Student: What are we starting from?

Tutor: A nanobody modelled against a bacterial HicB family protein.

The target is: MKFNVTLDRDEDGAWIVECPSIPGCVSQGQTKEEALENIKDAIAACLQVRAERGLPLTIETHQVEVVA

The starting nanobody is: QVQLVESGGGSVQAGGSLRLSCAASGSTISDYTMAWFRQAPGKGREGVAVIFGRSAYADAVKGRFTISQDNAKNTLYLQMNSLKPEDTAMYYCAASERHFLGGLGGGTSLIDYWGQGTQVTVSS

This is the structural model for those sequences.
Amino acid sequence: MKFNVTLDRDEDGAWIVECPSIPGCVSQGQTKEEALENIKDAIAACLQVRAERGLPLTIETHQVEVVA
Amino acid sequence: QVQLVESGGGSVQAGGSLRLSCAASGSTISDYTMAWFRQAPGKGREGVAVIFGRSAYADAVKGRFTISQDNAKNTLYLQMNSLKPEDTAMYYCAASERHFLGGLGGGTSLIDYWGQGTQVTVSS
């Protein structure tokens, strides 16, 4: 399965990765590569827990157009 | 929203074992990413182990420590075997509303709730 993730840097320069389609799923790392690797473990754990609870594996995400 | 109370700390000789407990109240621990952190004198808090569906460990404790939880008792555990003097620290139970397994050396910004800590002292 493939997942879209967001990357950002915090005030201290650490990389923060979130998976928007999975509630609460995050990772951090000192490099982009580390944080992207770490999010894989977080995703796998979240999918496992959601499956065990009979929840949908992911929530919906959509694109919306805004005038900018 | 969750209250965390650690117990089970103490003094032990190198090579010994201890089991830490963290009793939780106010919320169900299975909804959180639960973790153990530790702080040696003069150092920052560092992640030791984390659990949410799966478990992950800091390199320094892999193969010696085991994190687990008993959802019926709403209690988190840390089994510590083959203890070394370097493991001497205050150990904290921690909980996060966000879910992560890696980055245990990346600080404490993802942690939402802390216990008061329990001291572990390992003599040579």

Numbering runs sequentially along each chain, with no antibody scheme. All structures and outcomes here are computed, and none has been tested experimentally.

Student: How does it sit?

Tutor: CDR1 meets target Arg53, and CDR2 lies on the helix around target Ala45. In CDR3, His99 forms backbone hydrogen bonds with target Gly24 and Val26, and the loop continues past target Gln28. Swaps always name binder residues, and each mutant is compared with the template, the best design so far.

Student: In CDR3, Phe100 rests on target Val26, and Leu101 on target Asp41 and Ala45. What does F100L/L101I do to binding?

Tutor: Predicted binding weakens greatly. Leu100 shifts to target Ser27 and Gln28, while Ile101 trades target Ala45 for Ala42 and a backbone bond to Ser27. The loop may need the original shapes to seat well.

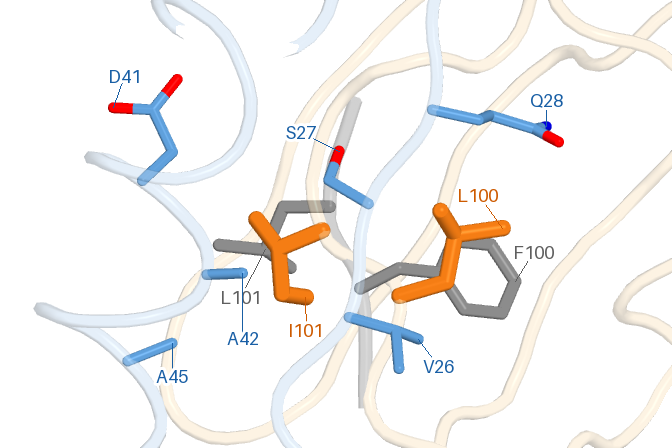
F100L/L101I near target Val26 and Asp41, with old side chains gray, new ones orange and target residues blue. These views use one predicted model apiece and draw its polar contacts as dashes; the text follows the consensus of the predictions, so the two can differ.

Student: CDR2's Arg54 lies against target Ala44 and Ala45 and hydrogen-bonds to Gln48. Does R54Q/L101K impair binding?

Tutor: Yes, severely in the prediction, with no reliable placement of the binder. Lysine may be ill-suited to Leu101's packing role, though the swaps arrive together.

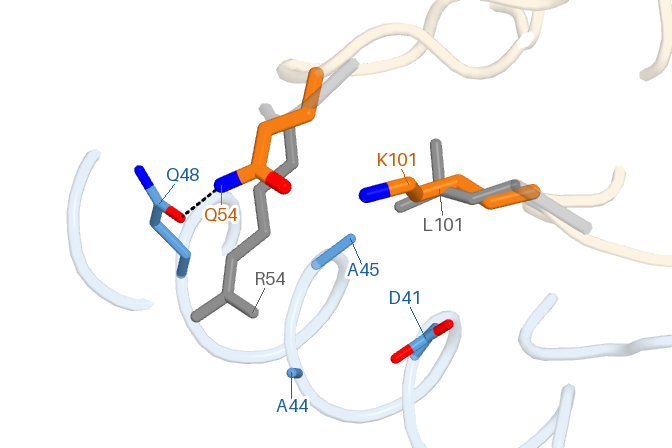
R54Q/L101K near target Asp41, Ala45 and Gln48.

Student: Phe52 covers target Cys46 and Val49, and Gly103's backbone bonds to target Gln28. Is F52L/G103P a gain-of-affinity change?

Tutor: No, predicted affinity falls sharply, and the docking becomes uncertain. Leucine may underfill the hydrophobic patch, or proline may distort CDR3.

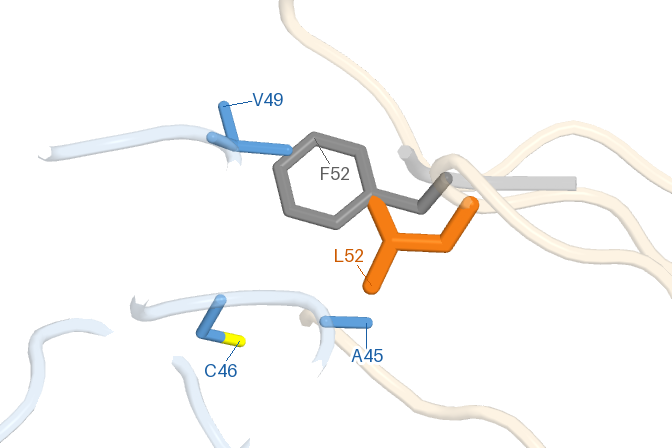
F52L near target Cys46 and Val49.

Student: Gly53's backbone bonds to target Gln48. Could G53L/G103A boost binding?

Tutor: No, it is expected to reduce binding greatly, again without a dependable structure. Either new side chain could crowd a place where glycine fitted.

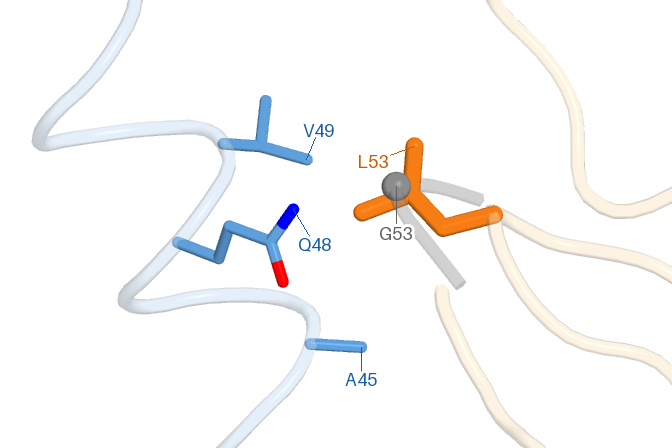
G53L near target Ala45, Gln48 and Val49.

Student: Gly107 only grazes target Gln28. Say what G107S does to the interaction.

Tutor: Nothing notable; the modelled interaction holds. Serine bonds to target Asp10 and Asp12, and through its backbone to Gln28, perhaps merely replacing bonds to water.

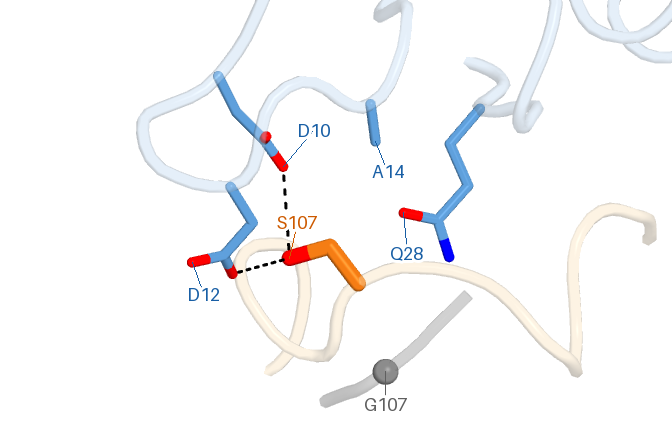
G107S near target Asp10, Asp12 and Gln28.

Student: Back at Gly53, beside target Gln48, what does G53A/A56S do? Ala56 has no lasting target contact.

Tutor: It strengthens predicted binding and becomes the template. Ala53 gives up the backbone bond and brushes target Ala45, Gln48 and Val49, while Ser56 makes no steady contact. Phe52 gains target Ala45 as Leu101 loses it. CDR2 may settle more snugly, but neither swap can be credited alone.

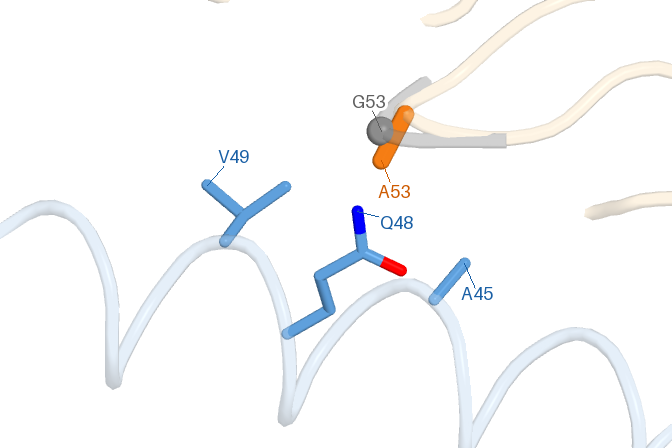
G53A near target Ala45, Gln48 and Val49.

Student: Gly107 still skims target Gln28. Does G107S impair binding on this template?

Tutor: No, predicted binding is left intact. Serine bonds to target Asp10 and Gln28, again without a clear benefit, so glycine stays.

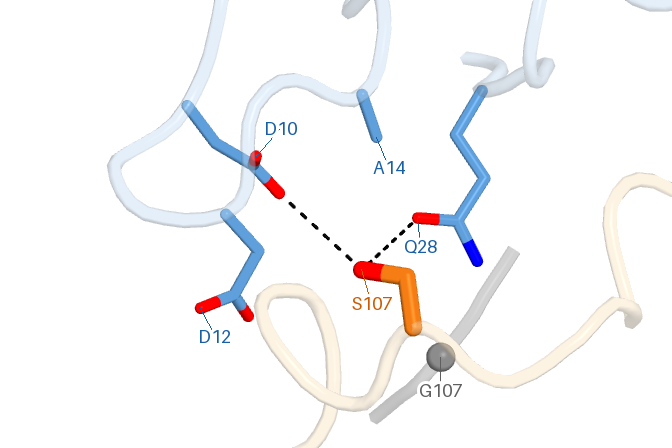
G107S near target Asp10 and Gln28.

Student: CDR3's Arg98 leans on target Val26, and Leu101 on target Asp41. Does R98K/L101F gain affinity?

Tutor: No, computed affinity drops steeply. Lys98 keeps target Val26 and Phe101 reaches target Asp41 and Ala45, but Phe100 loses its hold on Val26. The larger ring may displace its neighbour.

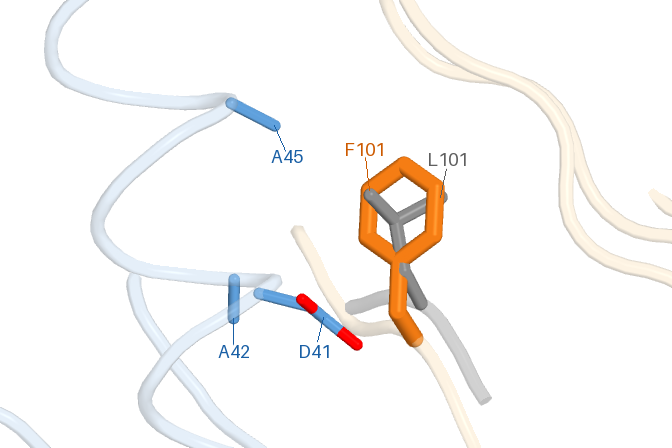
L101F near target Asp41 and Ala45.

Student: Glu97 has no steady partner, and Leu110 sits on target Val26 and Gln28. Could E97D/L110F boost binding?

Tutor: Yes, it is predicted to, and this becomes the template. Phe110 extends its reach to target Ile16 and Ser27, while Asp97 still has no partner. A broad ring plausibly covers these strands better, although the shorter acid could help indirectly.

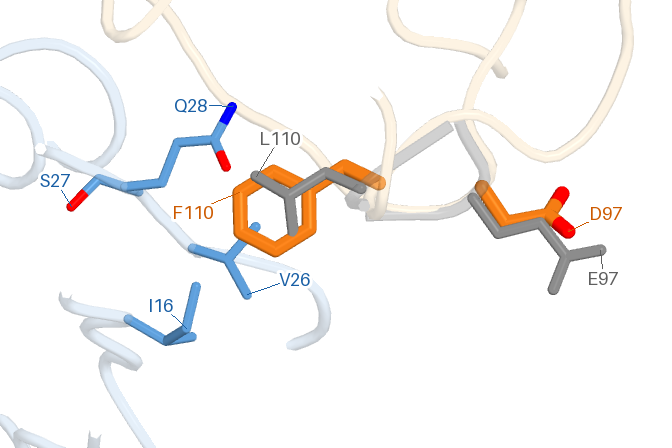
E97D/L110F near target Ile16, Val26, Ser27 and Gln28.

Student: Arg98 and Phe110 both touch target Val26. Say what R98D/F110S does to the interaction.

Tutor: It loosens the modelled interaction drastically, leaving no trustworthy arrangement. Two short polar side chains probably leave the target's hydrophobic strand surface uncovered.

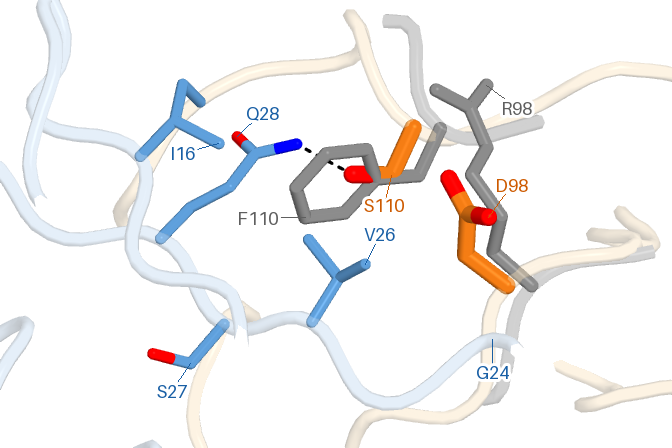
R98D/F110S near target Ile16, Gly24 and Val26.

Student: Gly106 lightly touches target Gln28 and Gln30, and Ser109 just reaches Gln28. What does G106P/S109N do?

Tutor: Predicted binding holds steady, so the template stays. Pro106 has no stable contact, while Asn109 bonds to target Asp10 and Gln28 and packs against the latter. Gains and losses may cancel.

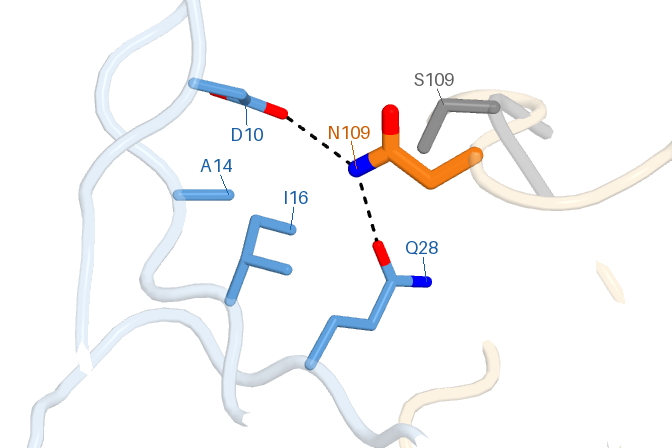
S109N near target Asp10 and Gln28.

Student: Gly107's backbone bonds to target Gln28 here, with Gly106 close by. Does G106N/G107D impair binding?

Tutor: Yes, predicted binding is impaired. Asn106 finds no steady partner, and Asp107 lies against target Gln28 but near target Asp10. Since neutral serine was tolerated there, charge repulsion is a likely cause.

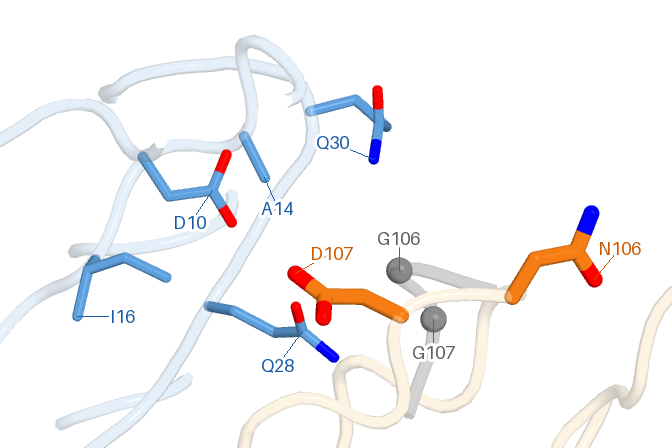
G106N/G107D near target Asp10, Gln28 and Gln30.

Student: CDR1's Asp31 forms a salt bridge with target Arg53, and the binder's Ala53 brushes the helix. Is D31E/A53M an affinity gain?

Tutor: No, it reduces predicted affinity. Met53 packs against target Ala45, Gln48 and Val49, but Glu31 hardly reaches target Arg53, and Ser30 loses its bond to that arginine. Binder Arg54 also lets go of target Ala45 and Gln48. The longer side chains may push both loops away.

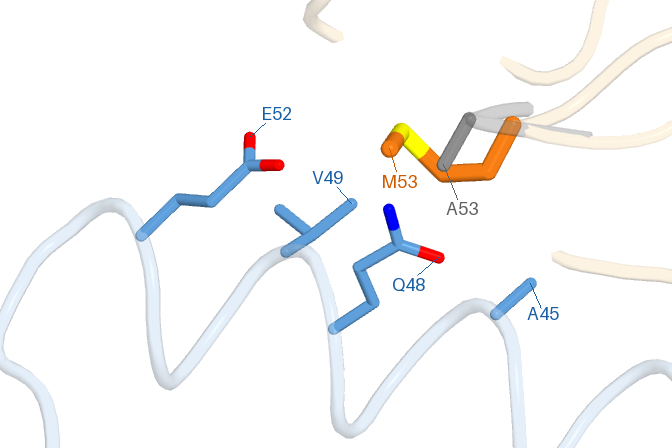
A53M near target Ala45, Gln48 and Val49.

Student: In the template, Arg54 still holds target Ala44, Ala45 and Gln48. Could R54Q alone boost binding?

Tutor: No, predicted binding stays level, and arginine remains. Glutamine only skims those residues, so these contacts seem dispensable. That points to L101K in the earlier pair, although the template has since changed.

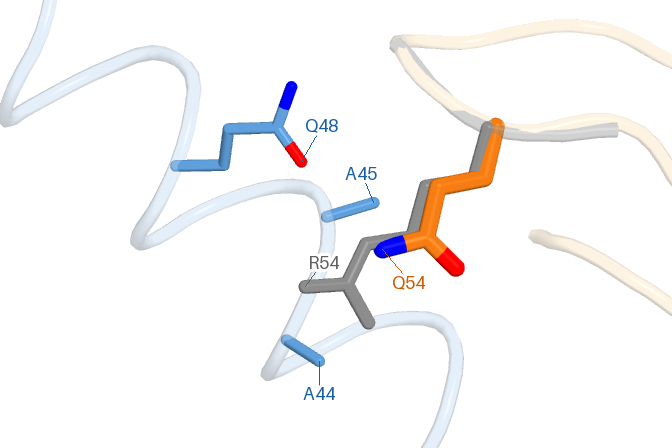
R54Q near target Ala44, Ala45 and Gln48.

Student: Asp31 pairs with target Arg53, and Gly103 with target Gln28. Say what D31W/G103R does.

Tutor: It greatly loosens the predicted interaction. Trp31 rests on target Arg53 without the salt bridge. Arg103 forms one with target Glu34 but loses the backbone bond to Gln28. The new pairing apparently cannot repay those losses.

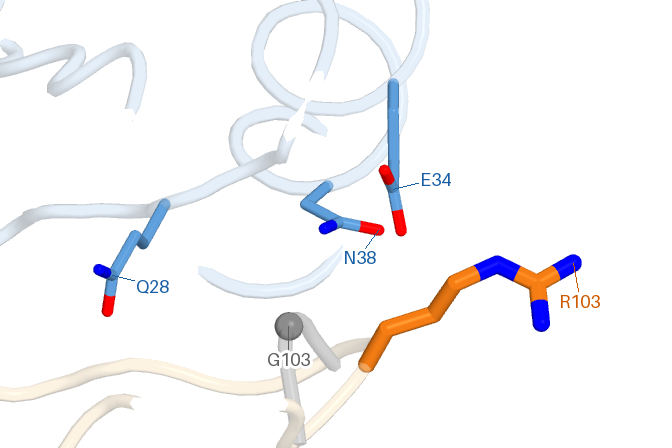
G103R near target Gln28, Glu34 and Asn38.

Student: With Arg54 on the target's helix and Phe110 on its strands, what does R54N/F110Y do?

Tutor: It weakens modelled binding markedly. Asn54 scarcely touches target Ala45 and Gln48, and Tyr110 keeps target Ile16, Val26 and Gln28 but loses Ser27. As glutamine was tolerated at 54, tyrosine's hydroxyl is a suspect, but such modest contact changes don't explain the size of the drop.

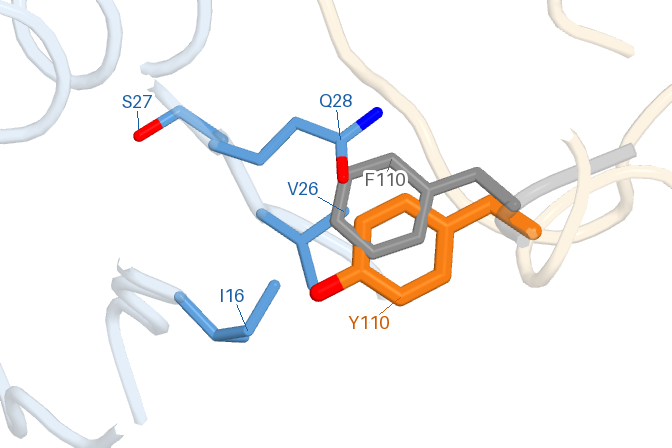
F110Y near target Ile16, Val26, Ser27 and Gln28.

Student: Ser109 has only its light touch on target Gln28. Does S109R impair binding?

Tutor: No, it improves predicted binding and is kept. Arg109 forms a salt bridge with target Asp10, lies across Ile16 and Gln28, and hydrogen-bonds to Gln28. Binder Arg98 also gains target Gly24. Arginine probably supplies charge and reach that serine and asparagine lack.

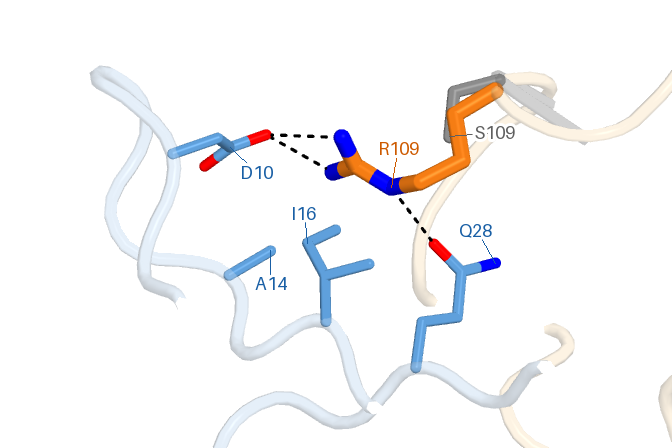
S109R near target Asp10, Ile16 and Gln28.

Student: Which design comes out best?

Tutor: That one, carrying G53A/A56S/E97D/S109R/L110F. Its interface is confidently modelled, and its predicted binding is far better than at the start.

Its sequence is: QVQLVESGGGSVQAGGSLRLSCAASGSTISDYTMAWFRQAPGKGREGVAVIFARSSYADAVKGRFTISQDNAKNTLYLQMNSLKPEDTAMYYCAASDRHFLGGLGGGTRFIDYWGQGTQVTVSS

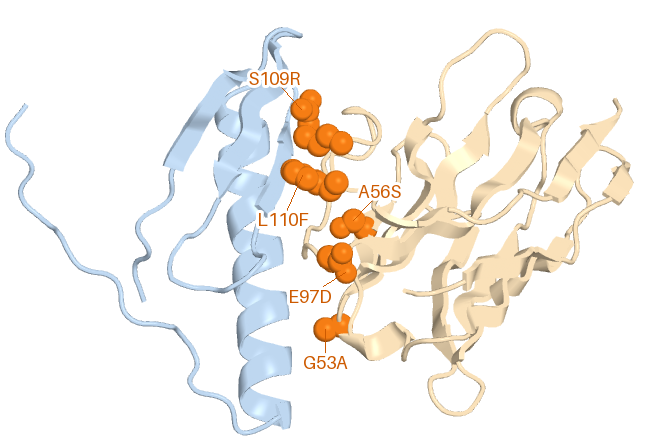
The final complex, with the target pale blue, the binder pale orange and side chains changed from the start as orange spheres.

Student: So what does this target want from a binder?

Tutor: On the strands, the predictions favor phenylalanine at binder position 110, over target Ile16 and Val26, and arginine at 109, facing target Asp10. They favor keeping Arg98, Phe100 and Leu101 around His99, whose backbone pairing was never probed by a swap, and glycine at 103 beside target Gln28. On the helix, they favor Phe52 over target Cys46 and Val49, a small residue at binder position 53, and Asp31 paired with target Arg53. Position 54 accepts glutamine, and 107 accepts serine.

They disfavor an acid near target Asp10, bulk at binder position 53, polar groups at 110, and replacing Leu101 or Gly103. Those warnings rest on paired swaps, so individual blame is uncertain. Extra hydrogen bonds alone bring no clear predicted gain here; the one improvement traced to a single swap combines complementary charge with packing.